Design review of a minibinder against a ribonuclease P protein

The target is the ribonuclease P protein component from Prosthecochloris.

Target sequence: MENSCRNTLRKDEILRGRKVVSELFDSGSSIKGEFLRIVFASLSLDGLSCRRGNTLVLFVVGKKNVPSAVDRNRIKRLMREAYRHEKCVAVNCAEHLGQHDGRALCIALIYTGRSRSKVQADRFRKEVRRLLEAVRQQIS

Starting 74-residue minibinder: QSEELIDGLEDVLAVAEDDPELIKDVIFAGLRGMRRKAKNSEEKDLLDEFRKELEASGSSGYISMARKILKLLQ

Co-folded model of the target and the binder:
């Protein structure tokens, strides 16, 4: 049976909620890339689903950096597509952290590039993979 | 040092602007995290002043005040 982690990003894999997002930015670690930054933490969450390897992700494009809503939505879509294709690296990180105790690897991917970026999907995918691999090295 | 602080504040503001329900909690949580990681007492004092000004401004002005302070840091 085929694992669909590379082709889907379901709503229950999206990091949301005031408490958990606040905790991510309170206690999380950060790694800076060329045009993305990743903030991450292993967090204990009430009611966590164990079906998906316990990884949760948030995609952020700030209004100051990218004033156009159309451009922000395009960049978020590129980030989401890139993460979806590299999701197995994030799942591997979460498995290394010992998911059996109700923890999730919580991630914020933040766009830090230019407001009128012409960066294509393959560069987004490479950057996301590199950042996720850096997270794996840091938690090893 | 100031660059890491500026980056941290920009990240927090980006999240707050993207999801208004998160404004207060994410901004203050981010300030707590940055304070914990600050390298020296001068950075901690700056973050304490920043937090106090945000607390004094009330909930309606958090993003505007944070942006003003961020501009001054740059």
């Amino acid at each position: 049976m085929e694992n669909s982690c590379r082709n889907t990003l379901r709503k229950d894999e999206i990091l949301r909620g005031r408490k958990v997002v606040s905790e991510l930015f309170d206690s999380g670690s950060s790694i800076k890339g060329e045009f993305l930054r990743i903030v991450f933490a292993s967090l204990s969450l009430d009611g966590l689903s164990c079906r998906r390897g316990n990884t949760l992700v948030l995609f952020v494009v700030g209004k100051k950096n990218v004033p156009s809503a159309v451009d922000r939505n395009r960049i978020k879509r590129l980030m989401r597509e890139a993460y979806r294709h590299e999701k197995c690296v994030a799942v591997n990180c979460a498995e290394h952290l010992g998911q059996h105790d109700g923890r999730a690897l919580c991630i914020a991917l933040i766009y830090t590039g230019r407001s009128r970026s012409k960066v294509q999907a393959d560069r987004f995918r490479k950057e996301v993979r590199r950042l996720l691999e850096a997270v794996r090295q840091q938690i090893s | 040092q100031s660059e890491e602080l500026i980056d941290g504040l920009e990240d927090v503001l980006a999240v707050a602007e993207d999801d208004p329900e998160l404004i207060k909690d994410v901004i203050f949580a981010g300030l707590r995290g940055m304070r914990r990681k600050a390298k020296n007492s001068e950075e901690k004092d700056l973050l304490d002043e920043f937090r106090k000004e945000l607390e004094a401004s009330g909930s309606s002005g958090y993003i505007s005040m944070a942006r003003k302070i961020l501009k001054l840091l740059q």

Every structure and effect reported here is computed by prediction, not measured.

The first mutant carries R36L in binder helix 2, where the arginine forms a salt bridge with target D26 and hydrogen bonds to its backbone. The edit is predicted to diminish binding and is dropped. No reliable pose emerges, but a leucine side chain can make neither interaction, which probably explains the loss.

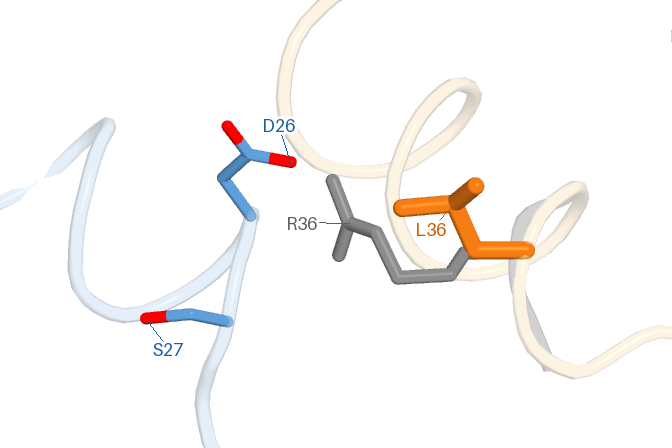
R36L near target D26 and S27, with the old side chain gray, the new one orange and target residues blue. Each close-up shows one of several predicted models, with close polar atoms joined by dashes; only those that persist from model to model count as bonds in the text.

L22Y changes a binder loop leucine that rests against target R18. It is predicted to be harmless but no improvement, so the starting design remains the running best. The tyrosine contacts target G17, R18 and V21 and hydrogen bonds to the G17 backbone. There seems to be room for a ring, though the added contacts bring no evident benefit.

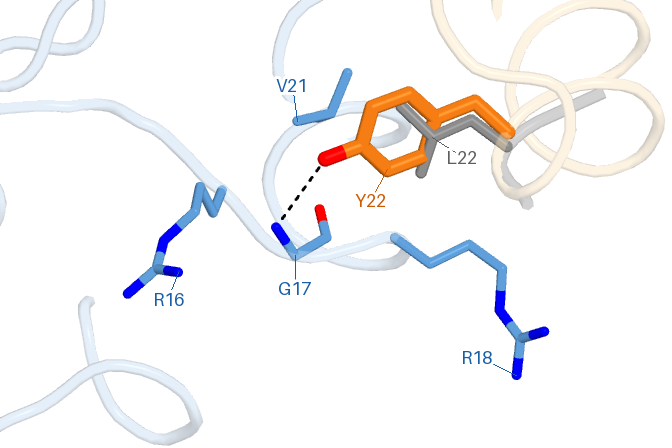
L22Y with target R16, G17, R18 and V21.

D25P and R32Y come together in helix 2. Binder D25 has a salt bridge to target R18 and a backbone hydrogen bond with target S22, while binder R32 pairs with target D26. This mutant underperforms badly in silico and cannot be placed with confidence. Both charge pairs are removed and proline may distort the helix, so either edit could be responsible.

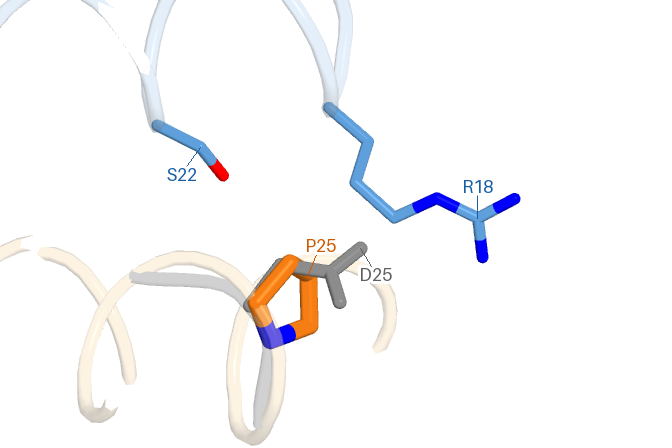
D25P beside target R18 and S22.

A29L enlarges a helix 2 alanine that lies against target S22 and D26. The edit is predicted to be very harmful. With no dependable pose, the reason is an inference: the helix probably runs too close to the target here to fit a leucine.

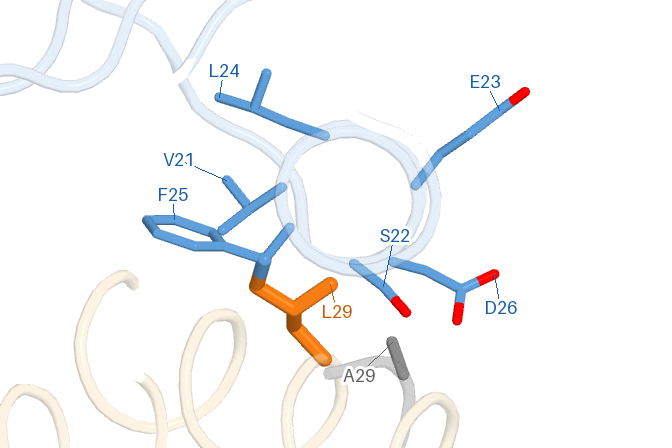
A29L facing target residues V21 through D26.

The next mutant combines V15T, at a helix 1 valine touching target F25 and V60, with D25E, at the aspartate paired with target R18. Together they are predicted to diminish binding sharply, and the new contacts are uncertain. Threonine may put a hydroxyl into a hydrophobic patch, or the longer glutamate may fit poorly.

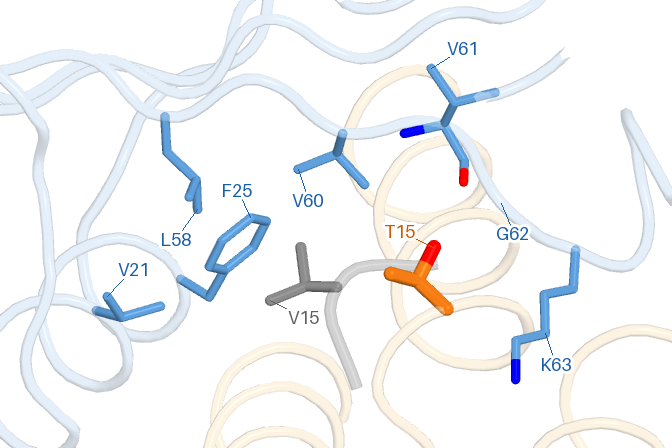
V15T laid onto the earlier design's pose, near target V21, F25, L58 and V60.

A29G trims the alanine next to target S22 and D26, while R67E reverses a helix 4 charge that sits against the likewise positive target K64. The pair underperforms in silico. The glycine only grazes target S22, F25 and D26, the glutamate scarcely reaches K64, and binder E3 loses its salt bridge to target K32. The reversal thus yields no new salt bridge, although the loss cannot be assigned to either edit.

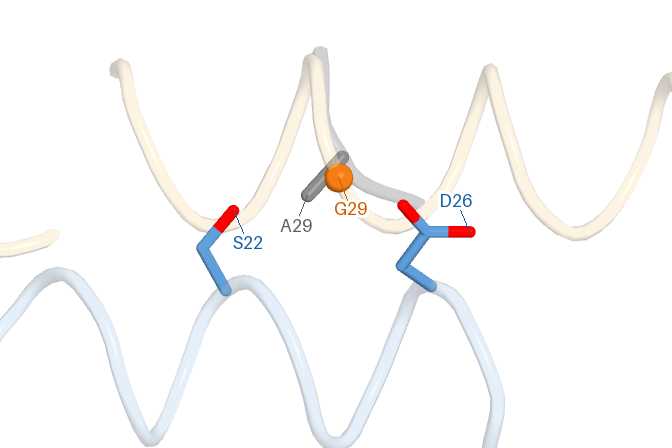
A29G with target S22 and D26.

V15M and V26M lengthen the helix 1 and helix 2 valines that meet target F25, the first of which also touches target V60. Predicted binding is greatly diminished. No trustworthy pose results; this patch may suit compact side chains better than long, flexible ones.

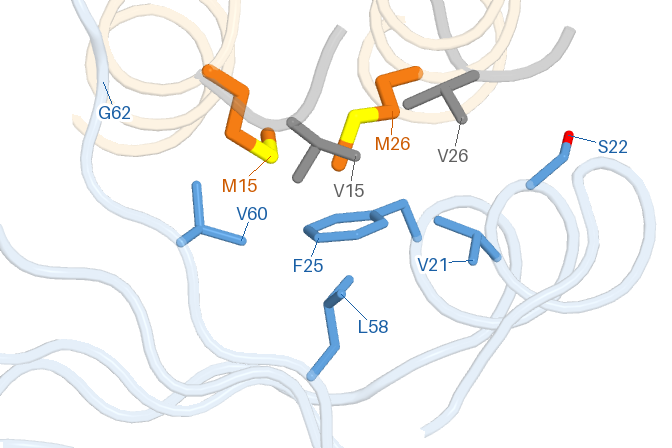
V15M and V26M around target V21, F25, L58 and V60.

E17I replaces a helix 1 glutamate that hydrogen bonds to the backbone of target K63. It underperforms by a wide margin in silico, leaving the starting design as the running best. The pose is uncertain, but isoleucine has no polar group to make that bond, which may help anchor the helix to the target loop.

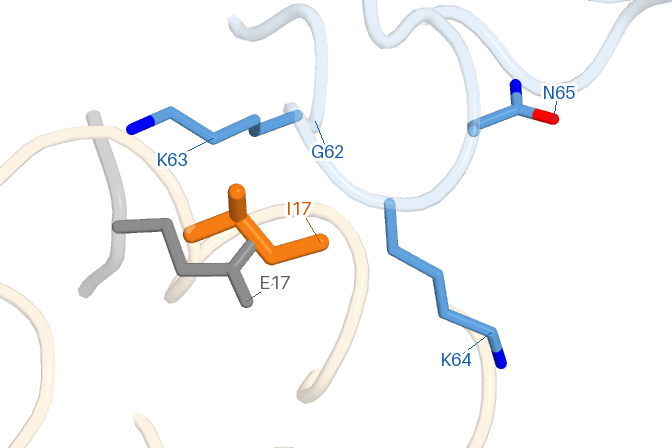
E17I beside target G62, K63, K64 and N65.

D19H alters a binder loop residue with no steady target contact, and comes with A29G at the alanine against target S22 and D26. This mutant is predicted to boost binding greatly, and both edits pass into the running best. The histidine lies against target L58 and hydrogen bonds to the backbone of target F59, while the glycine makes a backbone-to-backbone hydrogen bond with target D26. Binder E17 gains a bond to the target K64 backbone, and binder D18 now touches target V60 and bonds to the target V61 backbone. Histidine plausibly secures the loop while glycine lets helix 2 settle closer, but neither edit is tested alone.

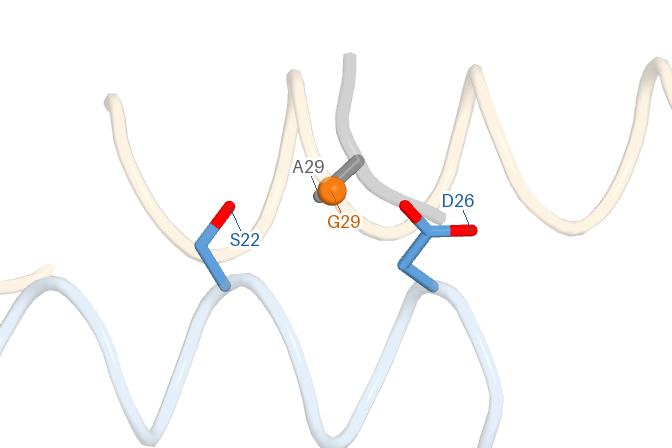
A29G, made alongside D19H, with target S22 and D26.

D11E and E17N both fall in helix 1. Binder D11 touches target I110 and forms a salt bridge with target R37, and binder E17 bonds to the backbone of target K63 and K64. The combination is predicted to be strongly harmful. The new glutamate keeps the old contacts and adds a hydrogen bond to target S30, but the asparagine only brushes K63. Binder V26 also loses contact with target V21, and binder K37 its bond to target G28. The shorter reach at position 17 is a plausible cause, though not an isolated one.

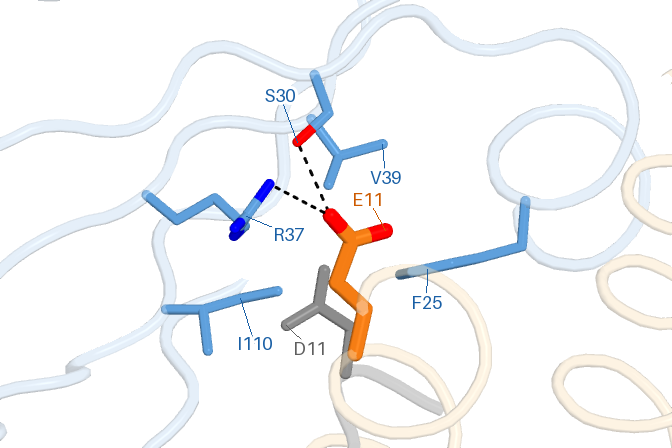
D11E among target F25, S30, R37, V39 and I110.

D25E extends the aspartate that engages target R18 and S22, and G29A restores a methyl where glycine bonds to the target D26 backbone. In silico, this mutant underperforms the running best. The glutamate keeps the R18 salt bridge and the alanine touches S22 and D26, but both positions lose their backbone hydrogen bonds. The contacts of binder V26 with target V21 and binder R32 with target S22 also disappear. Added bulk at either position may nudge helix 2 away.

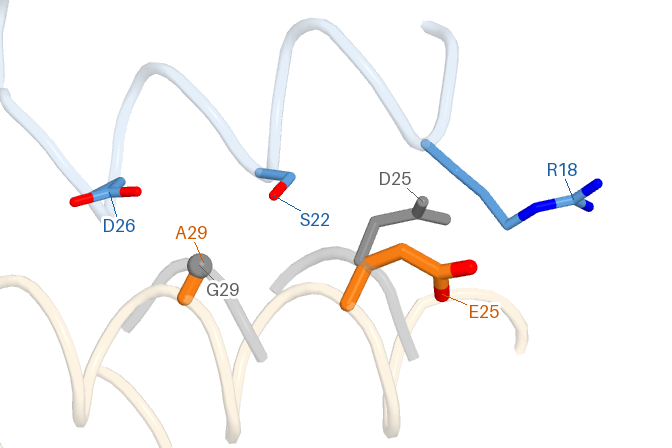
D25E and G29A opposite target R18, S22 and D26.

D11L removes the helix 1 charge that pairs with target R37 and lies against target I110. It outperforms the running best in silico and is carried forward. Leucine keeps contact with both residues and also reaches target F25. Binder E10 gains a salt bridge with target K64, although binder E17 and D25 lose their backbone-mediated hydrogen bonds. Extending the hydrophobic patch appears to be worth more here than the charge pair.

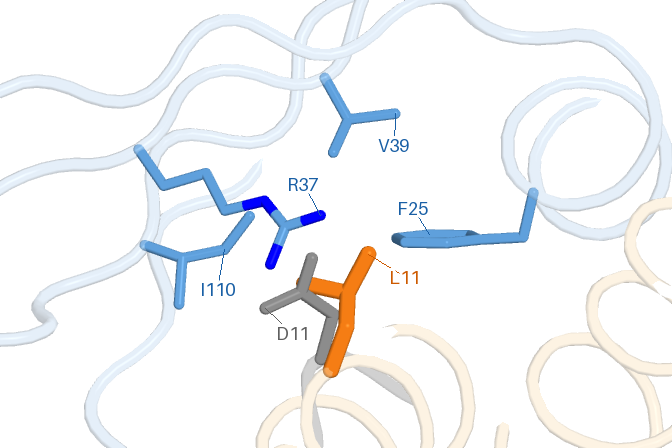
D11L among target F25, R37, V39 and I110.

D7Y replaces a helix 1 aspartate bridging target K32 and R37, and H19F replaces the loop histidine that touches target L58 and bonds to the target F59 backbone. The two edits are predicted to diminish binding severely, and no clear pose is found. Tyrosine lacks the charge and phenylalanine the hydrogen-bonding ring nitrogens, so either loss could matter.

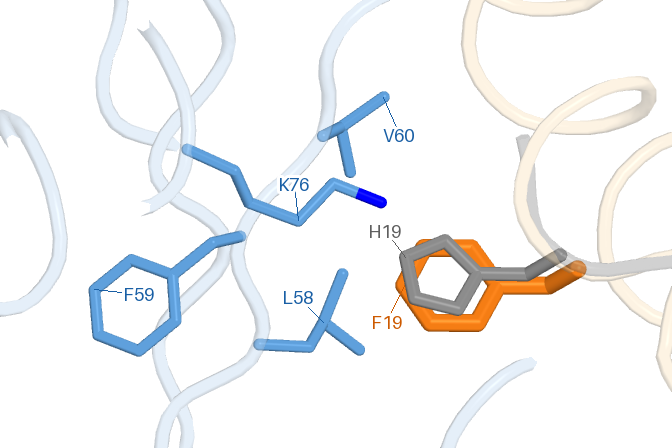
H19F near target L58, F59, V60 and K76.

L22K puts a charge on the loop position that now contacts target R18, V21 and L58. The mutant underperforms heavily in silico. Lysine touches target R16 and V21 but leaves R18 and L58. Meanwhile target K64 loses its salt bridge to binder E10 and lies against binder R67. Lost hydrophobic contact and a positive charge near two target arginines are likely causes.

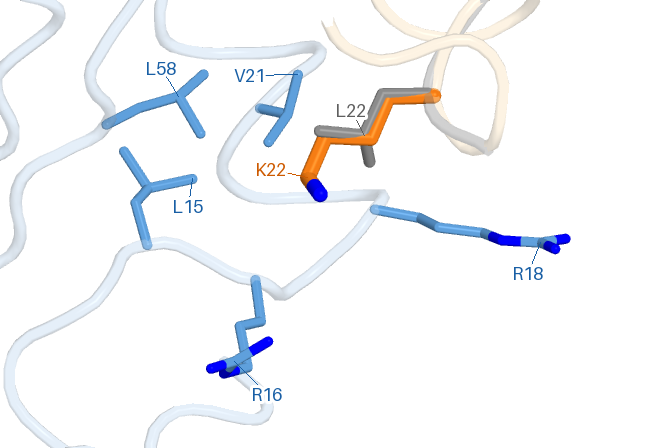
L22K with target L15, R16, R18, V21 and L58.

V26F and G29F add two rings to helix 2, where the valine meets target F25 and the glycine now lightly touches target S22, F25 and D26. They are predicted to be highly harmful. The binder has no convincing placement, and crowding is a reasonable explanation, in line with A29L.

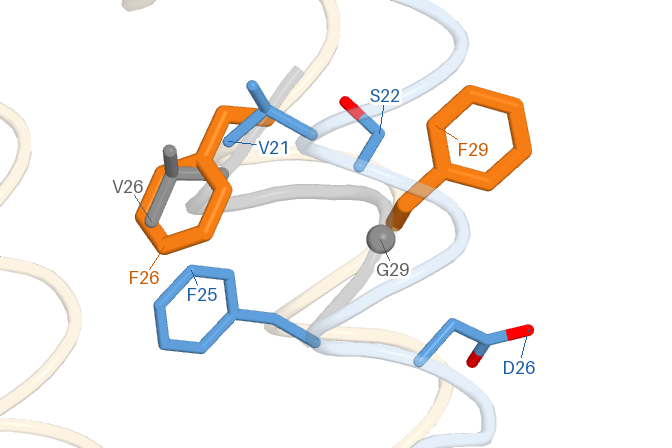
V26F and G29F facing target V21, S22, F25 and D26.

D18W replaces a helix 1 aspartate that contacts target V60 and V61, bonds to the V61 backbone and pairs with target K76. This edit is predicted to diminish binding greatly. Its contacts cannot be read reliably, but tryptophan gives up the charge and is probably too large for the site.

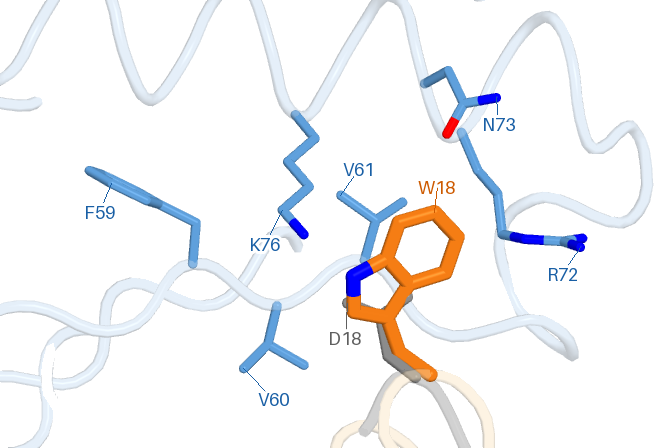
D18W near target F59, V60, V61 and K76.

The best design overall carries D11L, D19H and A29G. It far outperforms the starting design in silico, and its interface is predicted with confidence.

Final sequence: QSEELIDGLELVLAVAEDHPELIKDVIFGGLRGMRRKAKNSEEKDLLDEFRKELEASGSSGYISMARKILKLLQ

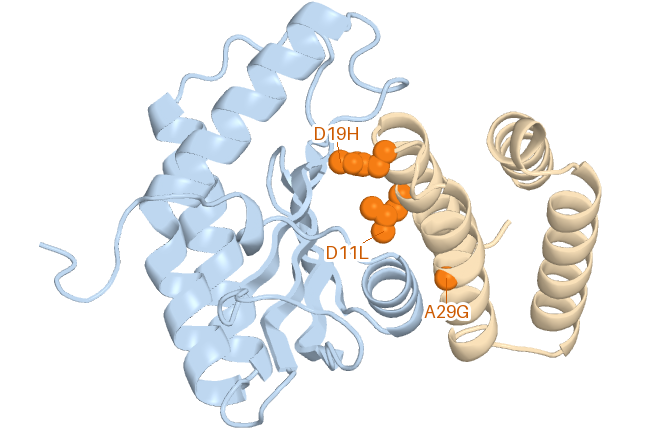
The final complex, with the target pale blue, the binder pale orange and the side chains that differ from the start as orange spheres.

The predictions favor a binder that covers target F25, V60 and I110 with modestly sized hydrophobic side chains, here L11, V15 and V26. Binder position 22 suits leucine, tolerates tyrosine in the starting design and fares poorly with lysine. Position 29 is best kept small, with glycine favored in the company of H19.

Around that core, the predictions favor specific polar partners: binder H19 and D18 for the target backbone at F59 and V61, and glutamate at binder position 17 beside target K63. Binder D7, E10, D18 and D25 supply negative charge for target K32 and R37, K64, K76 and R18, while binder R32 and R36 meet target D26. The things to avoid are bulk at binder positions 18 and 29, positive charge at 22, and hydrophobic replacements at 17 and 36. Paired edits also caution, less directly, against changing the valines at 15 and 26, replacing D25, or putting tyrosine at 7 or 32 or phenylalanine at 19.